# Side-chain requirements of a nanobody interface with ThiS

A protein surface made of small polar and aliphatic residues poses a chemical problem: its hydroxyls and amides are already well served by water, and its nonpolar groups offer only modest areas to bury. The site examined here, on the thiamine biosynthesis protein ThiS from Actinomycetota, was of this kind, comprising strands, a helix and adjoining loops. Every structure and binding outcome described below was predicted by computation, not measured.

Target sequence: MNITLNNQSVTTTATTLSALVENTLGQLPDAGVAVAVDGEVVPRSQWDRPLADGQHIDILTAVQGG

Starting nanobody (VHH) sequence: DVQLVESGGGSVQAGGSLRLSCAASGKTSSIKIMGWFRQAPGKEREGVAAGTRNGGLMYYADSVKGRFTVSLDNAENTVYLQMNSLKPEDTALYYCAAATLYLGFNLKPPAYDYWGQGTQVTVSS

Predicted structure:
């Protein structure tokens, strides 16, 4: 699946937003992460939604590393 | 310490293919991302492709998207770069790099903690 993640072209095996977040951050965090899909913020309760090819995803963290 | 050793560079005609390998040794458990950069004479080092160690994400520069494929072998602590449809502008010294952080992951040199010595790729027309 090909998407844009944080303005970078990526290929991912993830099929859901939660899987993408986990692949990006190394784990699925409880807090400190904001996610947007095509410019709209998606709350964590909705991260089980499917990804689609060609979407623009932004993953923003409140802290650097872990 | 982590050490990175590149191999697979060489000379090839335009349209040809090469496969680069980079083996990591030492304290490799800290590595989260491995990738490839290149530097042509008179130019700044630029990101080419990188992947997460779990294999879930692969990043590509626009200039190589669709032609190059990055892959990782965690059992061997090795990253590969399959380069197809090579062009003369792909001529550069190719560096392997490794990062210990997921956050800030991208194709920018400051995000990477460890670097190899480079392997030369020359594409003739």
């Amino acid at each position: 699946m090909n998407i844009t993640l944080n303005n970078q072209s990526v290929t991912t095996t993830a099929t859901t937003l939660s899987a993408l977040v986990e692949n990006t951050l190394g784990q699925l965090p409880d807090a400190g992460v904001a996610v947007a899909v095509d410019g709209e913020v998606v709350p964590r309760s909705q991260w089980d939604r499917p990804l689609a090819d060609g979407q623009h995803i932004d993953i923003l963290t409140a802290v650097q590393g872990g | 310490d982590v050490q990175l050793v590149e191999s697979g560079g060489g000379s090839v005609q335009a349209g040809g293919s090469l496969r680069l390998s980079c083996a990591a040794s030492g304290k490799t458990s800290s590595i989260k991302i491995m990738g490839w950069f290149r530097q042509a004479p008179g130019k700044e080092r630029e990101g080419v492709a990188a992947g997460t160690r779990n294999g879930g994400l692969m990043y590509y520069a626009d200039s190589v998207k669709g032609r190059f494929t990055v892959s990782l072998d965690n059992a061997e602590n090795t990253v590969y770069l399959q380069m197809n449809s090579l062009k003369p502008e792909d001529t550069a010294l190719y560096y392997c790099a490794a990062a210990t952080l997921y956050l800030g992951f991208n194709l920018k040199p400051p995000a990477y903690d460890y670097w190899g010595q480079g392997t030369q790729v020359t594409v003739s027309s």

Residues are numbered sequentially along each chain, without an antibody numbering scheme. Each candidate was made from, and compared with, the best design so far, termed the parent sequence. The starting nanobody could not be placed on the target with confidence.

## 1. Candidate L57M, Y59L

If L57M and Y59L were made together in CDR2, the binder was predicted to bind less well. The mutations exchanged a branched side chain for a flexible one and removed an aromatic ring. Neither sequence docked reliably, so contacts could not explain the decline, and the parent was retained.

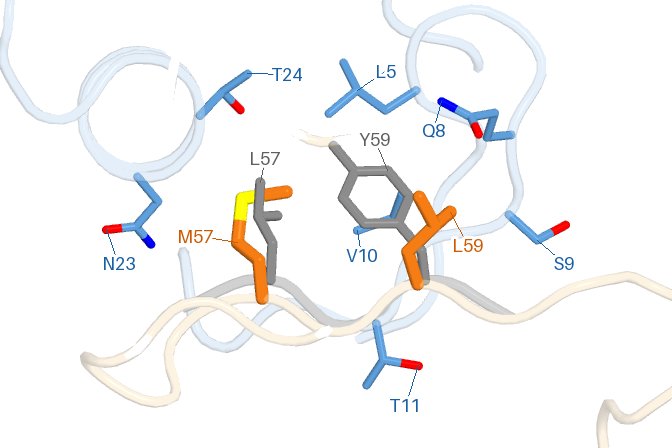
L57M and Y59L near target Leu5, Gln8, Val10 and Thr24, with old side chains gray, new ones orange and target residues blue. These views use one predicted model apiece and draw its polar contacts as dashes; the text follows the consensus of the predictions, so the two can differ.

## 2. Candidate N54M, Y102E

With N54M in CDR2 and Y102E in CDR3, predicted affinity fell. One mutation replaced an amide with a nonpolar chain, and the other an aromatic ring with a carboxylate. The binding mode remained uncertain, and their effects could not be separated.

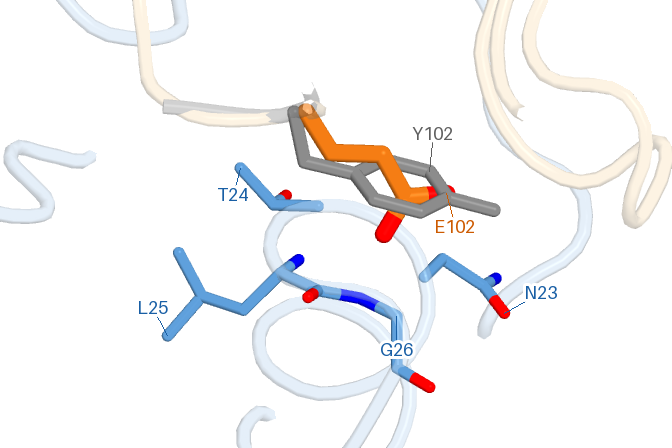
Y102E beside target Asn23, Thr24, Leu25 and Gly26.

## 3. Candidate G55P

Applied to the parent sequence, G55P disfavored binding in the model. Proline forbids many conformations open to glycine and may have strained CDR2, although no dependable complex was available to support this.

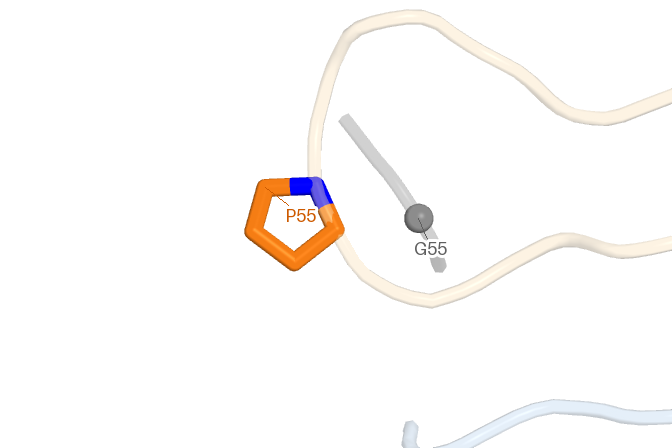
G55P, with no target residue close enough to be drawn.

## 4. Candidate T52D

The binder was next modified through T52D, and its computed affinity fell. This placed a charge in CDR2, but the orientation on the target stayed unresolved, as did the cause. The starting sequence remained the parent.

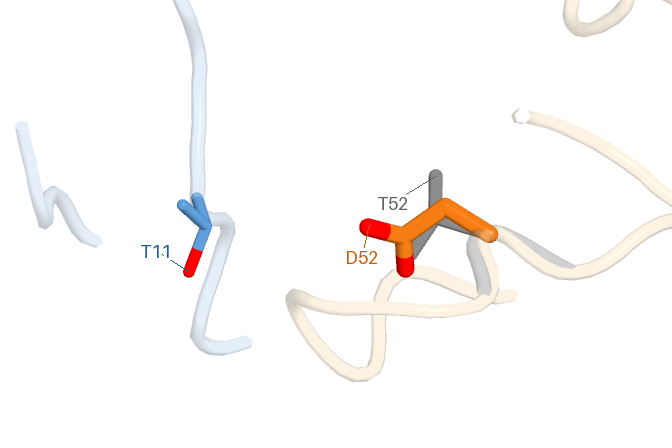
T52D near target Thr11, with the old binder laid onto the new pose.

## 5. Candidate G56H

The CDR2 mutation G56H outperformed the parent sequence in predicted binding, and a credible complex emerged. The backbone of binder His56 hydrogen-bonded to target Thr12 and paired with the backbone of Thr13. Its side chain also hydrogen-bonded to Thr13 and rested against Asn23. An imidazole can donate or accept hydrogen bonds, which plausibly suited this threonine-rich stretch. G56H was carried forward.

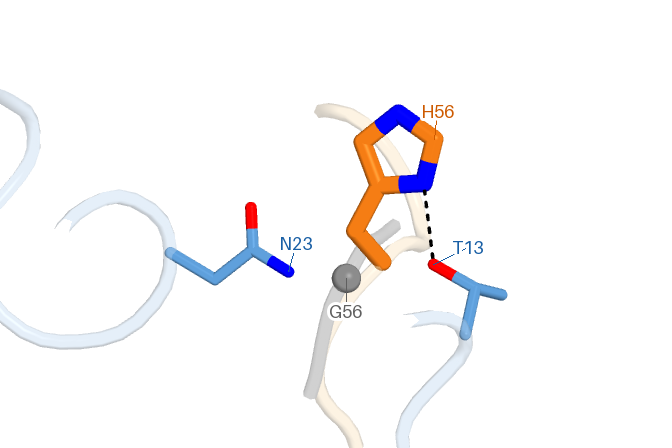
G56H with target Thr13 and Asn23.

## 6. Candidate G104I, F105Y

When G104I and F105Y were introduced into CDR3, the modelled complex was much tighter. Binder Gly104 had only grazed target Thr24, whereas Ile104 lay against Thr61 and made a backbone hydrogen bond to Gln8. At position 105, either ring rested on target Asn6. The new contacts pointed to the isoleucine, but this pair alone could not apportion the gain. Both mutations entered the parent sequence.

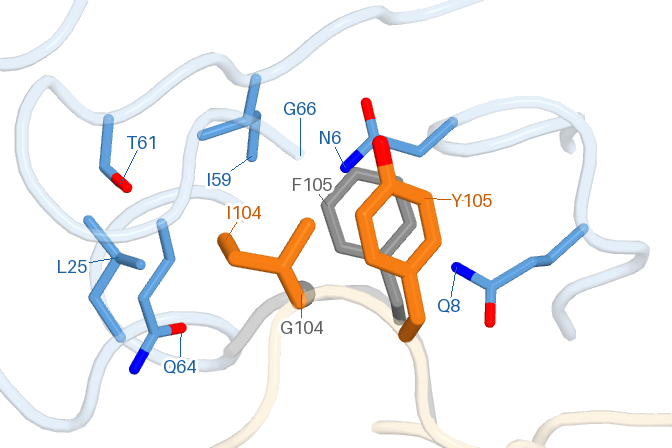
G104I and F105Y among target residues including Asn6, Gln8, Leu25 and Thr61.

## 7. Candidate Y102R

If Y102R was made, the binder was expected to bind worse. The ring of binder Tyr102 had covered target Thr24, Leu25 and Gly26. Arginine kept only Gly26 of these and added a hydrogen bond to the Asn23 backbone. Elsewhere, binder Ile104 reached target Asn6, while binder Tyr59 left target Leu5. The polar bond apparently did not repay the lost packing, and tyrosine was kept.

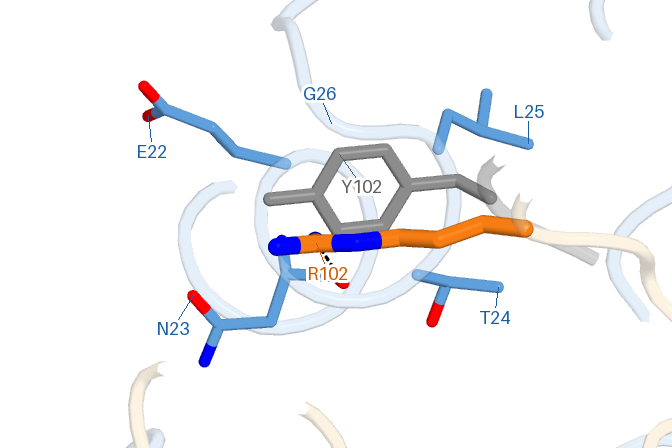
Y102R beside target Glu22 through Gly26.

## 8. Candidate T52I, N106P

With T52I in CDR2 and N106P in CDR3, predicted affinity rose. Binder Ile52 settled against target Asn23, which threonine had scarcely reached, and binder His56 withdrew from it. Binder Leu57 gained contact with target Leu5 and Val10. Pro106 gave up the backbone hydrogen bond of Asn106 to target Gln8, only brushing that residue. Better nonpolar burial or a stiffer CDR3 may have outweighed this loss, but neither mutation was tested alone. Both were carried forward.

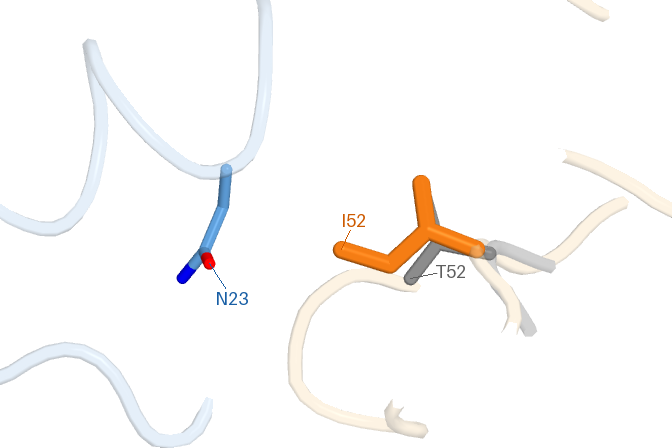
T52I with target Asn23.

## 9. Candidate P110E

Applied to the parent sequence, P110E was about neutral for predicted binding. Neither proline nor glutamate at this CDR3 position touched the target persistently, which probably explains why the charge was tolerated. The mutation was not adopted.

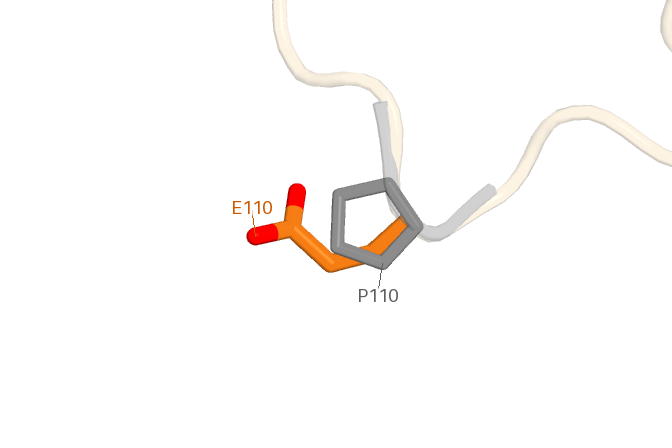
P110E, with no target residue within drawing range.

## 10. Candidate M58E, L101P

The binder was altered through M58E in CDR2 and L101P in CDR3, and its modelled affinity fell. Binder residue 58 kept its backbone pairing with target Thr11, and residue 101 made no lasting contact in either form. However, binder Leu57 shifted from target Leu5 and Val10 to Thr12, and binder His56 returned to target Asn23. The cost may therefore have been indirect, through displacement of CDR2. Both mutations were discarded.

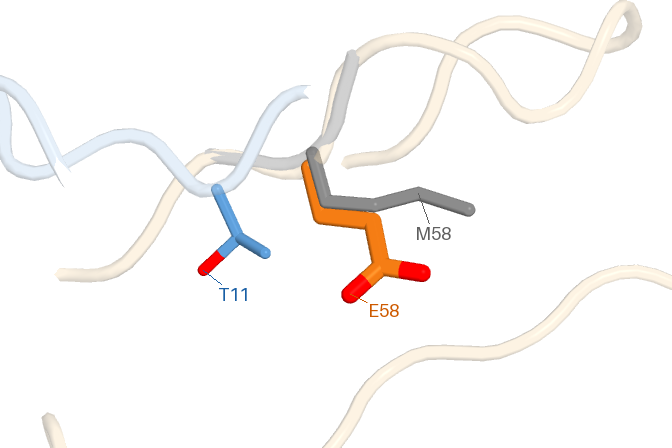
M58E with target Thr11.

## 11. Candidate Y102I

Y102I underperformed the parent sequence in predicted binding. Isoleucine still touched target Leu25 and Gly26 but no longer Thr24. Together with the arginine result, this suggested that position 102 benefited from the breadth of a ring, for which hydrophobicity alone was no substitute.

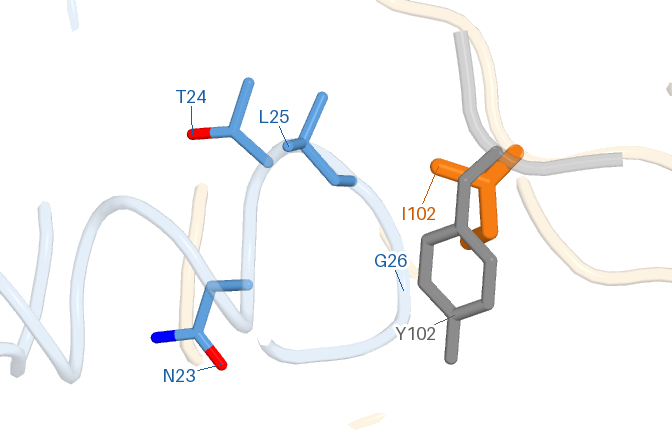
Y102I beside target Asn23, Thr24, Leu25 and Gly26.

## 12. Candidate I104G

When I104G was introduced, the predicted complex was far weaker. Binder Ile104 had lain against target Leu25 and Thr61, with its backbone bonded to Gln8; with glycine, the binder could no longer be positioned reliably. Because Tyr105 remained, this reversion isolated the isoleucine as a major contributor, probably through both packing and reduced loop flexibility.

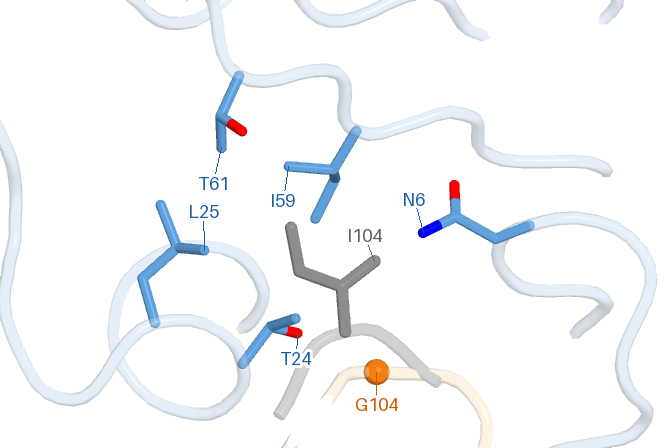
I104G near target Asn6, Thr24, Leu25, Ile59 and Thr61.

## 13. Candidate L57N

If L57N was made, the binder was computed to bind less well. Binder Leu57 had nestled among target Leu5, Val10, Asn23 and Thr24. Asparagine kept the Val10 contact and hydrogen-bonded to Thr12 and Thr24. Binder Tyr59 also lost target Leu5, while binder His56 regained target Asn23. As the two side chains are similar in size, the result suggested that burying nonpolar surface here was worth more than added hydrogen bonds. Leucine was retained.

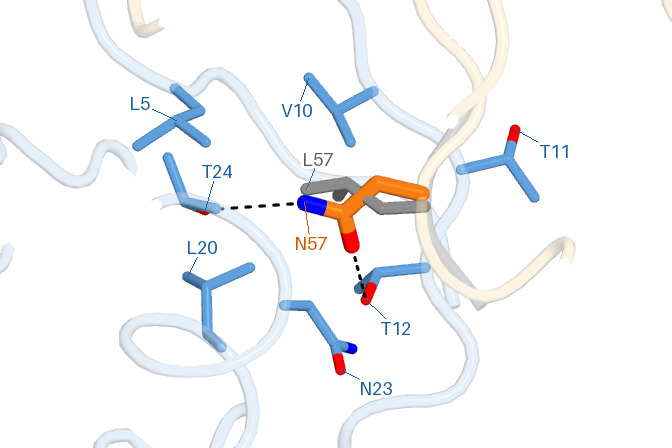
L57N among target residues including Leu5, Val10, Thr12 and Thr24.

## 14. Candidate M58E, L103S

With M58E and the CDR3 mutation L103S, expected affinity fell. The backbone pairing with target Thr11 survived, and binder residue 103 only skimmed target Thr24 in either form. Binder Leu57 and His56 shifted as in candidate 10, while binder Ile104 moved from target Leu25 to Thr24. The recurring CDR2 shift cast suspicion on Glu58, although it was never tested alone. The parent was unchanged.

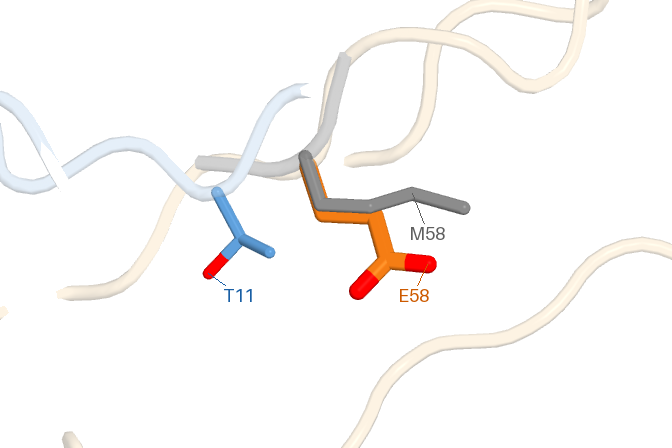
M58E beside target Thr11.

## 15. Candidate I104S

Applied to the parent sequence, I104S disfavored predicted binding, though less severely than glycine had. Serine preserved the backbone hydrogen bond to target Gln8 but exchanged Leu25 and Thr61 for Gln64. The backbone bond thus appeared insufficient without a nonpolar side chain spanning those residues.

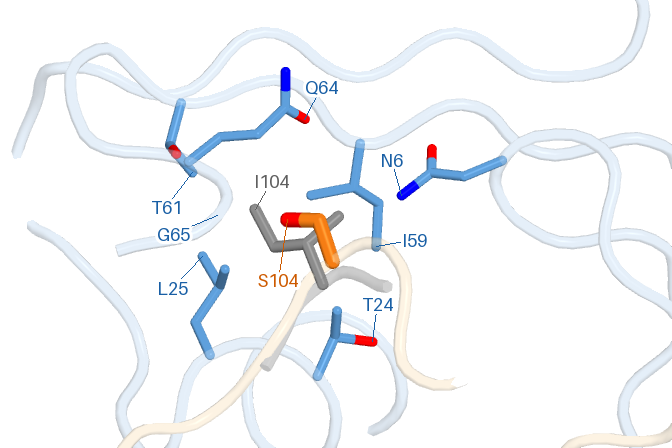
I104S near target residues including Leu25, Thr61 and Gln64.

## 16. Candidate H56A, I104P

The binder was modified through H56A and I104P, and its predicted affinity fell. Binder Ala56 kept the backbone bonds to target Thr12 and Thr13 but lacked the side-chain bond to Thr13. Binder Pro104 kept the bond to target Gln8 but lost Leu25 and Thr61. Either side-chain loss could have accounted for the decline, and neither mutation was kept.

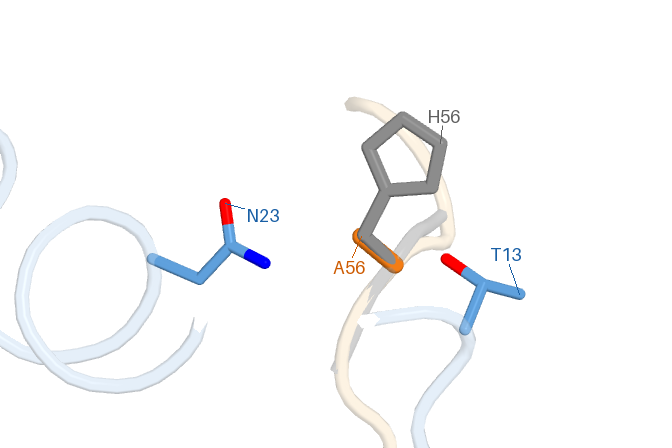
H56A with target Thr13 and Asn23.

## The final design and the requirements of the site

Candidate 8 was the best design overall, carrying T52I, G56H, G104I, F105Y and N106P. It was predicted to bind far better than the starting nanobody, with a confidently modelled interface.

Final sequence: DVQLVESGGGSVQAGGSLRLSCAASGKTSSIKIMGWFRQAPGKEREGVAAGIRNGHLMYYADSVKGRFTVSLDNAENTVYLQMNSLKPEDTALYYCAAATLYLIYPLKPPAYDYWGQGTQVTVSS

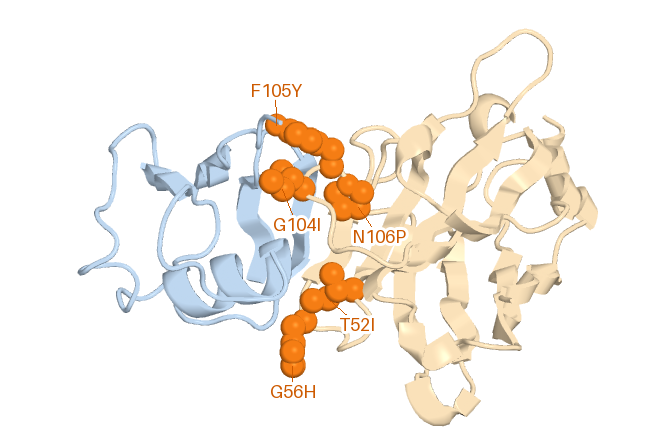
The final complex, with the target pale blue, the binder pale orange and side chains that differ from the start as orange spheres.

The predictions favored a binder that paired its backbone with the edge of a target strand and buried nonpolar side chains alongside it. Binder His56, Met58 and framework Tyr60 paired with target Thr13, Thr11 and Ser9, respectively, and framework Asp62 and Lys65 also contacted Ser9. Histidine, with its side-chain hydrogen bond, was preferred to glycine at 56. Leucine at 57, accompanied by Tyr59, covered target Leu5 and Val10, while binder Ile52 met target Asn23.

In CDR3, the predictions favored a broad aromatic ring at 102, over target Thr24 to Gly26, and above all a bulky aliphatic residue at 104, against target Leu25 and Thr61. Binder Tyr105 rested on target Asn6, and position 110 tolerated a charge. The choices to avoid, on these predictions, were glycine or serine at 104, arginine or isoleucine at 102, asparagine at 57 and, less certainly, glutamate at 58. At positions 57 and 102, new hydrogen bonds did not appear to compensate for lost packing.